An antibody Fv against a proline–tRNA ligase editing protein

The target was a proline–tRNA ligase editing protein from unclassified Pelagibacteraceae, or possibly one domain of it. Every structure and effect described here came from computational prediction, and none was measured.

Target sequence: MSINSVTKHLSEIAPDLIVIEHEKETASAEEAAEVHGVYVGQIVKTMALVVEDPILVMIAGDMKLDNKKYKTTFNKKAKMLNPEDTMKITSHPVGGVCPFGLPEKLKIYADISLNDYEKVIPAAGSRNSSVIVDRARLISLLDAKIIDVSVKK

Starting Fv: VH: EVQLLESGPELVRLGASVKVSCKASGYTFLYSLIYWVKQSHGKSLEWIGYINVLLGFTSYNQKFKGKATLTVDKSSSTAFMHLNSLTSEDSAVYYCARRLIIGVDSNVIRYWGQGTSVTVSS VL: DIVMTQAAPSVPVTPGESVSISCRSSKSVKKLSGKYLLYWFLQRPGQSPQLLIYRASNRFSGVPDRFSGSGSGTAFTLRISKVEAEDVGVYYCMQKSELSVTFGGGTKLDVK

Co-folded model of the target and the binder:
């Protein structure tokens, strides 16, 4: 169960970070922002993509991936994992993907769009869970590399 | 059980400030959005703003920007609304109201304080 | 900057009759996951508001089934069938937008 793996991981690296489980789904950035009463840009969308190996890319909830910037950064066209492979590789369903509690280590990237807010809200491994965390701490905990691959929706 | 208790009635001078409190009980305060609502005598409800307790994030009705300031004290489970530069138009009953982000019916503003009467005198 | 309008400030009613209360918005009310973010509250005399209907048509827990909500886009209705004396008070619609809420002007139900 992917919430359990996230909770276990956080208990090891950041025990003060608590997984918040909601009654209703927060699978889209708009749903998550509504529940928390915050800007959509404070929501973190975690996308599972493939370069040579699977990677995770975090972008702000009010942004979308830009294919040209992505290709410049990775020298490959953006290729999203399908829902089945996303579950296999991350143990998280689409709409609940986050970089915590992964069964295997993945390269994790953070888009500069996350810089707009001090606190951000990624999903926490299910379609109705979230974690509130300082942006700088999120990047530090994950050893995420900073990139610029998004544009406004 | 009653979950929001507001501070008592206030009689204040023109140009002064007032701080209304809203003490939460019965539920985890951290997972709350606290809304503040104004009701002038014989008039409708008017939203002032809300604060997300855990984040400290605030959103204000444009009409009340600069007039109202919303804060929380997590250790006492209390939300506060500060009104500055009071005029007679600020005389009203002020409600706090609470929405949870967890649990059953978490998406609704279901809990209301009893209201705090503020009277601005010359 | 959405304006919520309840055109009727007051509606007289006799117990046992049915009544409808209208609410209109200046712009389409936000729809999220197929549901409009539109809410109805009752404020009885001397009391704080209480929630009746959420997301346009869902009765809140403990609200009698004589209360129902309907509507879409910019036009919403609260219907009260077989009005009871305890239903006296002011009914407010409220919309939620991205970071704000707006109340309608209220409709007083004057139960005779």
């Amino acid at each position: 169960m992917s919430i359990n793996s996230v909770t276990k991981h956080l208990s090891e690296i950041a025990p003060d970070l608590i997984v918040i489980e909601h009654e209703k789904e927060t699978a889209s950035a708009e749903e998550a922002a509504e529940v928390h009463g915050v800007y959509v840009g404070q929501i973190v969308k975690t996308m599972a993509l493939v370069v040579e190996d699977p990677i995770l890319v975090m972008i702000a909830g009010d942004m979308k991936l830009d294919n040209k910037k992505y290709k410049t950064t990775f020298n490959k066209k953006a290729k999203m994992l399908n829902p089945e492979d996303t579950m296999k590789i991350t143990s998280h369903p689409v709409g609940g993907v986050c970089p915590f509690g992964l069964p295997e280590k993945l390269k994790i990237y953070a888009d500069i769009s996350l810089n707009d807010y001090e606190k951000v809200i990624p999903a926490a491994g299910s379609r109705n869970s979230s974690v509130i965390v300082d942006r700088a701490r999120l990047i530090s905990l994950l050893d995420a590399k900073i990139i610029d691959v998004s544009v406004k929706k | 059980e009653v979950q929001l208790l507001e501070s008592g009635p206030e009689l204040v001078r023109l140009g002064a400030s007032v701080k209304v409190s809203c003490k939460a009980s019965g539920y985890t305060f951290l997972y709350s959005l606290i809304y503040w609502v104004k009701q002038s005598h014989g008039k409708s409800l008017e939203w002032i703003g809300y604060i997300n307790v855990l984040l400290g994030f605030t959103s204000y009705n444009q009409k009340f920007k600069g007039k109202a300031t919303l804060t929380v004290d997590k250790s006492s489970s209390t939300a506060f609304m500060h009104l500055n530069s009071l005029t007679s138009e600020d005389s009203a009953v002020y409600y706090c109201a609470r929405r949870l982000i967890i649990g059953v019916d978490s998406n609704v503003i279901r809990y209301w304080g009893q209201g705090t009467s503020v009277t601005v005198s010359s | 900057d959405i304006v919520m309008t309840q055109a009727a400030p007051s509606v007289p009613v006799t117990p046992g009759e049915s009544v409808s209360i209208s609410c209109r918005s200046s712009k389409s009310v936000k729809k999220l996951s197929g549901k409009y973010l539109l809410y109805w509250f009752l404020q009885r005399p001397g009391q704080s508001p209480q929630l009746l209907i959420y997301r346009a048509s869902n009765r809140f827990s403990g609200v009698p089934d004589r209360f129902s909500g309907s509507g879409s886009g910019t036009a919403f209705t609260l219907r009260i069938s077989k009005v009871e004396a305890e239903d006296v008070g002011v009914y407010y619609c409220m919309q939620k937008s991205e970071l704000s809420v707006t109340f309608g002007g209220g409709t007083k139900l004057d139960v005779k």

Binder residues are marked HC (heavy chain) or LC (light chain), and unmarked residues belong to the target. Numbering runs sequentially along each chain rather than following an antibody scheme.

The starting design straddled a helical stretch of the target, E30 to H36, and the neighbouring loops. CDR-H3 ran alongside the loop from I20 to E23, making backbone hydrogen bonds, while HC Y31 rested against I20. HC Y50 and HC N52 hydrogen-bonded to the backbone of G37 and H36, and HC F57 and LC L99 covered V38 and Y39. CDR-L1 lay against the acidic helix, whose E34 formed salt bridges with HC R99 and LC K96. Each mutant was made from, and compared with, the best design so far, called the parent.

1. LC L99Y was predicted to weaken binding greatly. The CDR-L3 leucine had lain against V38 and Y39, but with tyrosine the Fv could not be placed reliably. A longer, rigid ring with a polar tip may not have fitted there.

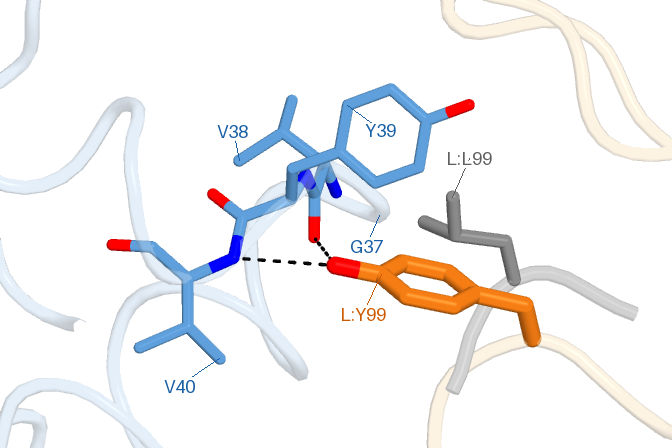
LC L99Y near target G37, V38, Y39 and V40, with the old side chain gray, the new one orange and target residues blue. These views use one predicted model apiece and draw its polar contacts as dashes; the text follows the consensus of the predictions, so the two can differ.

2. The HC Y50S/F57Y mutant with LC S33T was a far poorer predicted binder, with no dependable pose. In the parent, HC Y50 covered G37 and bonded to its backbone, HC F57 met V38 and Y39, and LC S33 hydrogen-bonded to E31. Serine probably lacked the tyrosine's reach, but the substitutions could not be judged separately here.

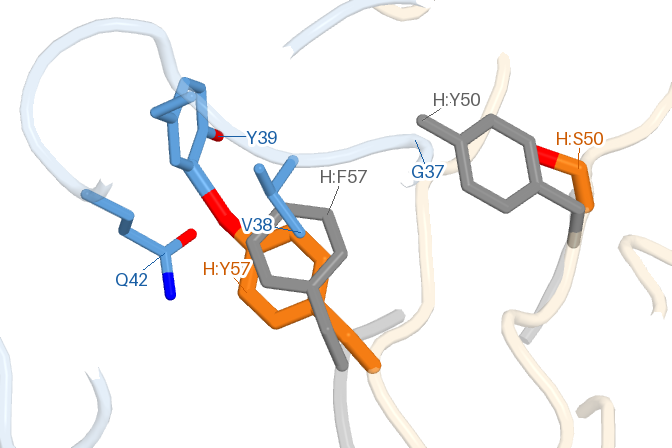
HC Y50S/F57Y with target G37, V38, Y39 and Q42.

3. HC F57Y alone was predicted to bind much more weakly, again without a settled pose. One added hydroxyl on the CDR-H2 ring beside V38 and Y39 was enough, perhaps because it crowded the site or was buried without a partner. This substitution could have accounted for the previous result by itself.

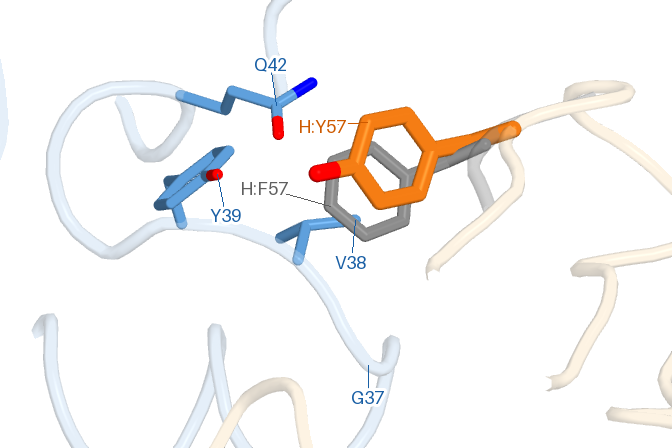
HC F57Y with target G37, V38, Y39 and Q42.

4. HC I101Y together with LC S33N was predicted to weaken binding severely, leaving the placement uncertain. The CDR-H3 isoleucine had touched both I20 and V35 while its backbone bonded to H22. Tyrosine may have been too bulky there, although asparagine could also have disturbed the serine's bond to E31.

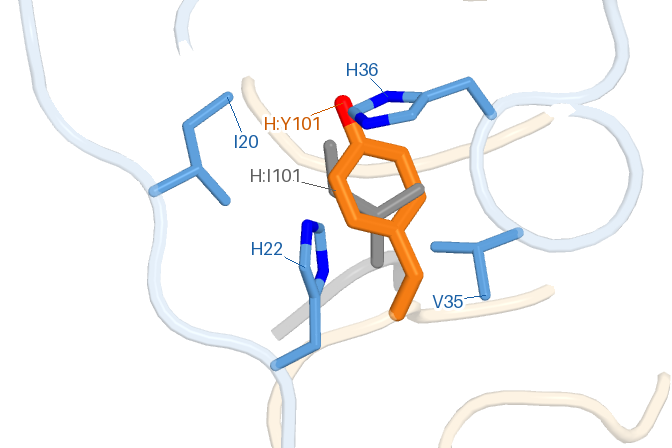
HC I101Y with target I20, H22, V35 and H36.

5. HC L54A was predicted to strengthen binding, and the mutant became the parent. The CDR-H2 leucine had pressed against I132, which alanine only grazed. Meanwhile HC I102 gained contact with I20, and HC S106 added a hydrogen bond to the E23 backbone. Trimming one loop may have let another settle more closely.

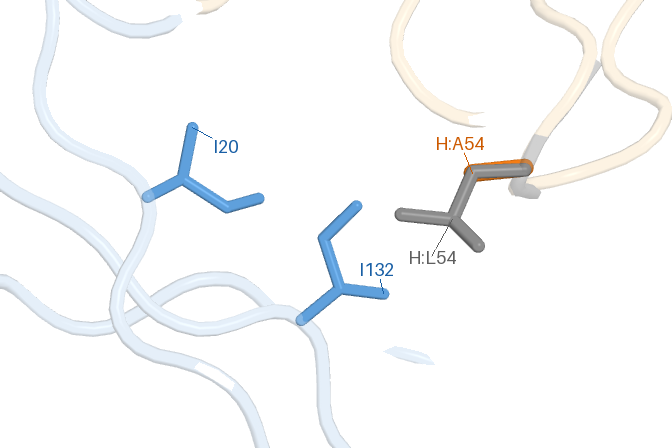
HC L54A with target I20 and I132.

6. HC G103L gave a poorer predicted binder. The CDR-H3 glycine had made a backbone-to-backbone hydrogen bond with E21, whereas leucine merely brushed E23. Both contacts gained in the preceding mutant also disappeared. Glycine can adopt backbone angles that other residues cannot, and the loop may have depended on that freedom.

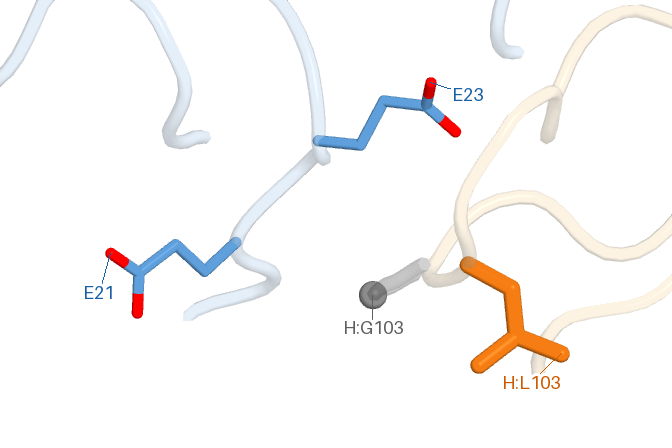
HC G103L with target E21 and E23.

7. With HC Y31N/Y50L, the Fv was predicted to bind far more weakly and had no trustworthy pose. The pair removed the ring lying against I20 and the ring covering G37, along with the hydroxyl available to the G37 backbone. Either loss could have been responsible.

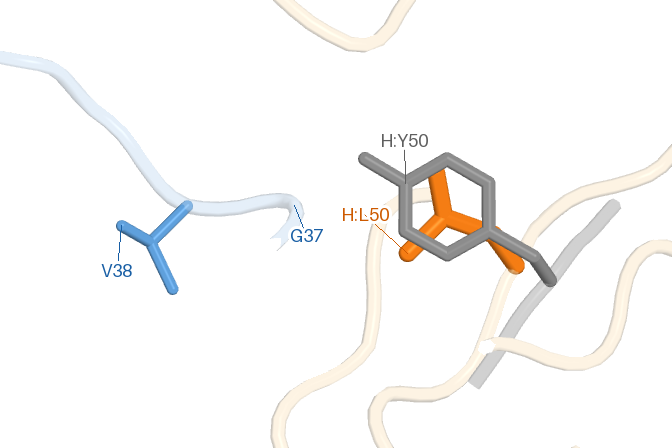
HC Y50L with target G37 and V38.

8. HC L33N made a much poorer predicted binder, whose position on the target was unresolved. The CDR-H1 leucine had sat against H36. Asparagine is similar in size but polar, which suggested that this spot needed a nonpolar surface.

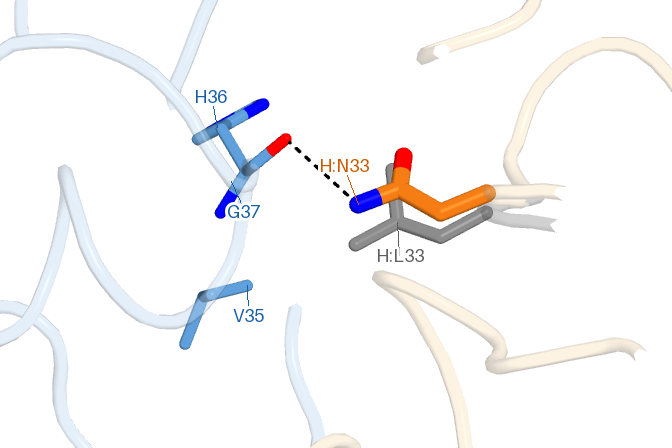
HC L33N with target V35, H36 and G37.

9. HC Y31F/I102R/S106R was predicted to weaken binding sharply, despite several new contacts. HC F31 still met I20, while HC R102 left I20 for a bond to the E21 backbone. HC R106 exchanged the serine's bonds to E23 for backbone bonds to K24 and E25, contact with K24 and V35, and a salt bridge with E31. However, HC D105 lost its backbone bond to E23, and LC S33 its bond to E31. The arginines may have displaced a better arrangement, though no substitution was isolated.

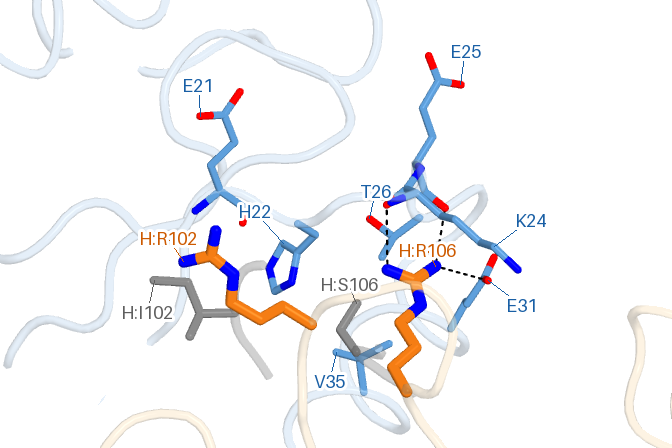
HC I102R/S106R with target E21, H22, K24, E25, T26, E31 and V35.

10. The LC L32N mutant was predicted to bind more weakly. The CDR-L1 leucine had lain across E30, E31 and E34, but asparagine made no lasting contact. The bond from LC S33 to E31 and the salt bridge from HC R99 to E34 went too. Glutamates have nonpolar stems, which probably explained why leucine suited this acidic helix.

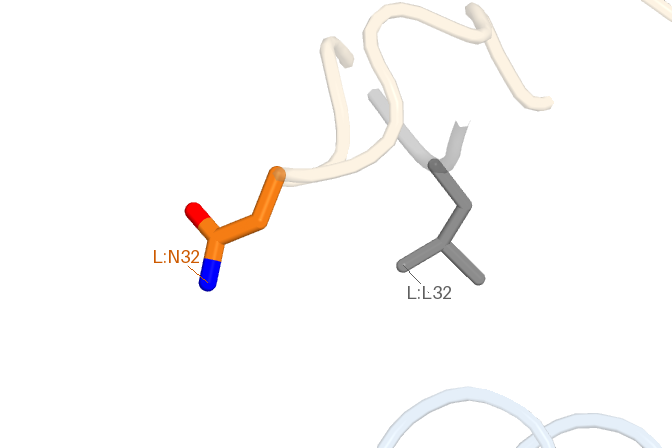
LC L32N, with the old binder laid onto the new pose and no target residue near enough to draw.

11. HC Y31L was a far poorer predicted binder. Leucine still touched I20, but HC I102 no longer did, and HC D105 lost its backbone bond to E23. LC R55 also came close to the like-charged K24. The tyrosine may have helped position the Fv in a way that simple contact with I20 did not capture.

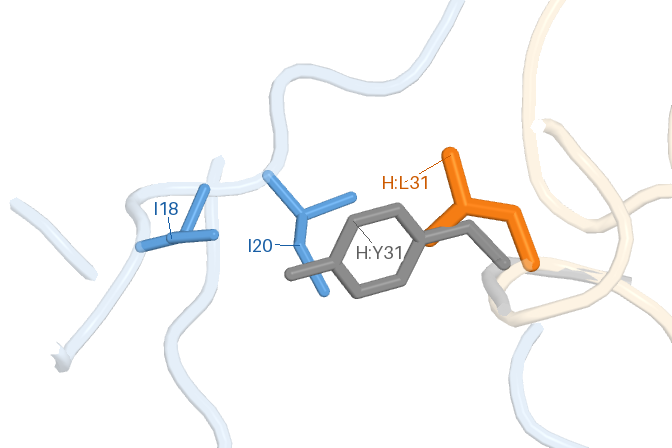
HC Y31L with target I18 and I20.

12. Combining HC N52D/V104L with LC S33L was predicted to weaken binding greatly, and no reliable pose emerged. HC N52 had bonded to the H36 backbone and LC S33 to E31, while HC V104 had only skimmed E23. Neither aspartate nor leucine normally donates a side-chain hydrogen bond, a plausible but unseparated cause.

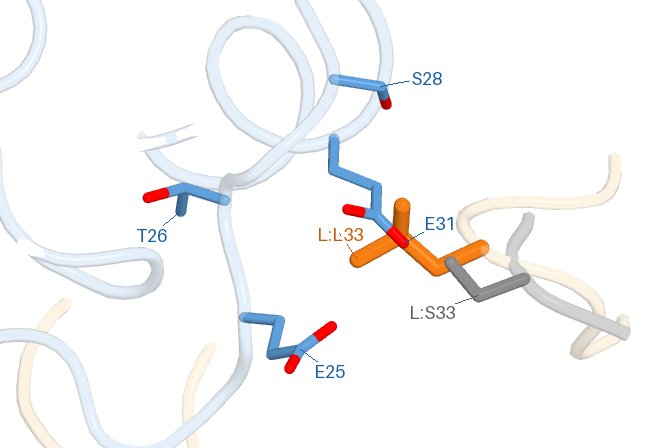
LC S33L, with the mutant laid onto the parent's pose, near target E25, T26, S28 and E31.

13. HC G56D with LC E98S was predicted to bind more tightly, and both substitutions were carried forward. HC position 56 made no persistent contact before or after, and LC position 98 traded a faint touch on V40 for one on E34. HC F57 gained contact with Q42, but E34 lost its salt bridge with HC R99 and its contact with LC L37. Removing a negative charge near the acidic helix may have helped, although the contacts did not clearly explain the gain.

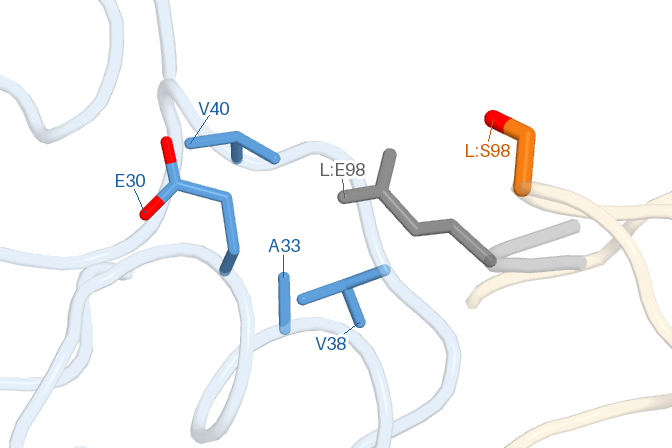
LC E98S with target E30, A33, V38 and V40.

14. HC L33I/L55I/I102T was a better predicted binder and became the parent. HC I33 preserved the nonpolar contact with H36. HC I55 kept the leucine's contacts with K119 and I132 and added V38 and I121. HC T102 hydrogen-bonded to the E21 backbone, where isoleucine had by then only grazed I20 and E21. Fuller packing and the new bond were both plausible contributors.

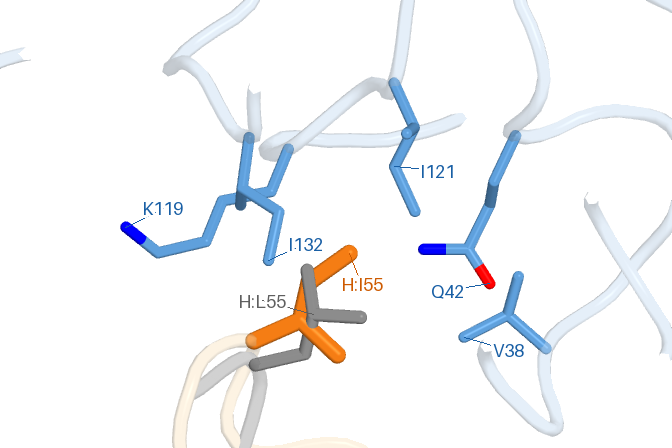
HC L55I with target V38, Q42, K119, I121 and I132.

15. HC D105L paired with LC L99F was predicted to bind much more weakly. HC L105 kept the backbone bond to E23 without aspartate's like charge, LC F99 still met V38 and Y39, and LC K30 gained a salt bridge with E34. Yet contact was lost between HC I55 and V38 and between HC F57 and Q42, as was a bond from HC S106 to E23. The ring may have nudged CDR-H2 aside, but neither substitution was tested alone.

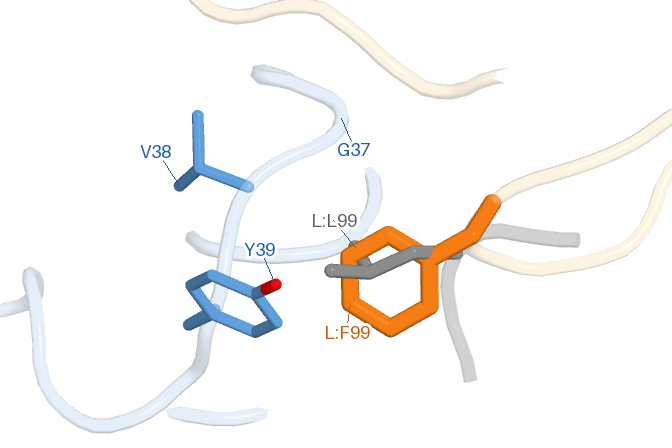
LC L99F with target G37, V38 and Y39.

16. HC T102R/N107T was predicted to weaken binding. Arginine lay against I20 instead of bonding to E21, and threonine gave up the asparagine's contact with V35. HC G103 bonded to the E21 backbone and LC K30 paired with E34, but HC I101 lost V35, HC I55 lost V38, and HC S106 lost its backbone bond to E23. Together the substitutions seemed to loosen CDR-H3.

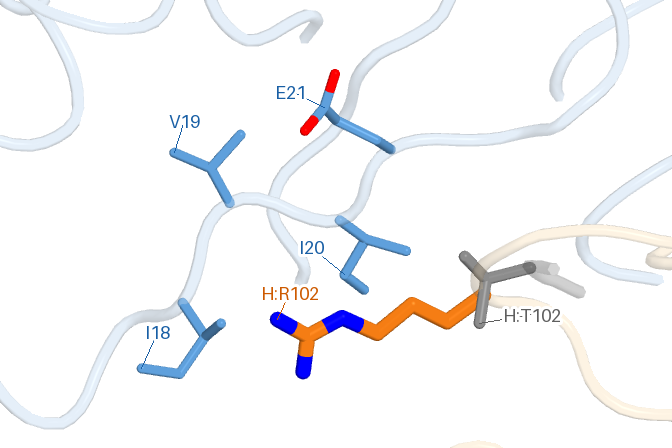
HC T102R with target I18, V19, I20 and E21.

17. The mutant carrying HC D105T and LC L99W was a far poorer predicted binder. Threonine lost the backbone bond to E23, and tryptophan only brushed V38 where leucine had covered V38 and Y39. Contacts of HC I33 with H36, HC N107 with V35 and LC L32 with E31 also vanished. Excess bulk at LC position 99 would fit all three aromatic replacements, though only tyrosine was tested alone.

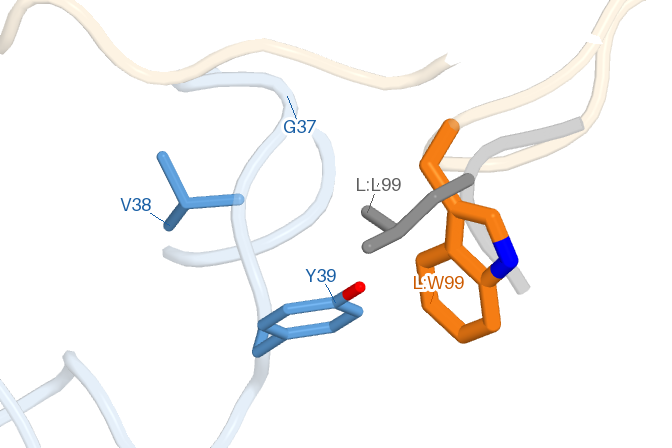
LC L99W with target G37, V38 and Y39.

The best design was mutant 14, carrying HC L33I/L54A/L55I/G56D/I102T and LC E98S. It had a confidently modelled interface and was predicted to bind far more tightly than the starting Fv.

Final Fv: VH: EVQLLESGPELVRLGASVKVSCKASGYTFLYSIIYWVKQSHGKSLEWIGYINVAIDFTSYNQKFKGKATLTVDKSSSTAFMHLNSLTSEDSAVYYCARRLITGVDSNVIRYWGQGTSVTVSS VL: DIVMTQAAPSVPVTPGESVSISCRSSKSVKKLSGKYLLYWFLQRPGQSPQLLIYRASNRFSGVPDRFSGSGSGTAFTLRISKVEAEDVGVYYCMQKSSLSVTFGGGTKLDVK

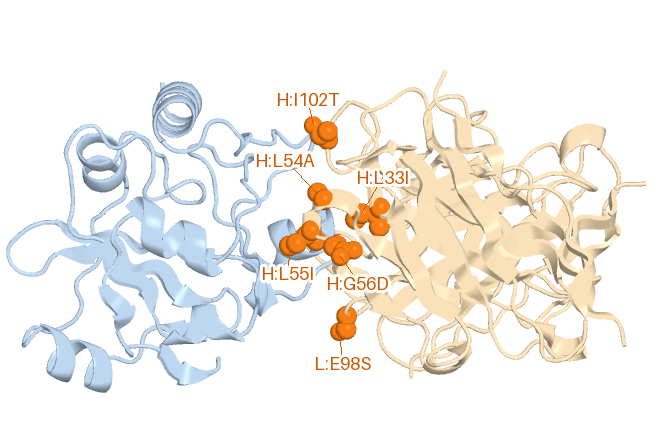
The whole final complex, with the target pale blue, the binder pale orange and side chains that differ from the start as orange spheres.

The predictions favored closely fitted nonpolar side chains from the helix to Y39: leucine at LC 32 across the glutamates, leucine or isoleucine at HC 33 against H36, and phenylalanine at HC 57 with leucine at LC 99 over V38 and Y39. They also favored tyrosine at HC 31 beside I20, alanine over leucine at HC 54, and glycine at HC 103.

Other features of the best design had support only from combined substitutions. These included HC I55 among V38, K119, I121 and I132, HC I101 against I20 and V35, and hydrogen bonds from HC Y50, HC N52 and HC T102 to the target backbone and from LC S33 to E31.

The predictions disfavored asparagine in place of the contacting leucines at HC 33 and LC 32, a hydroxyl on HC F57, and, with less certainty about the cause, aromatic rings at LC 99 beyond tyrosine and added arginines in CDR-H3. Extra salt bridges did not rescue mutants that lost packing or loosened the hold of CDR-H3 on E21 to E23.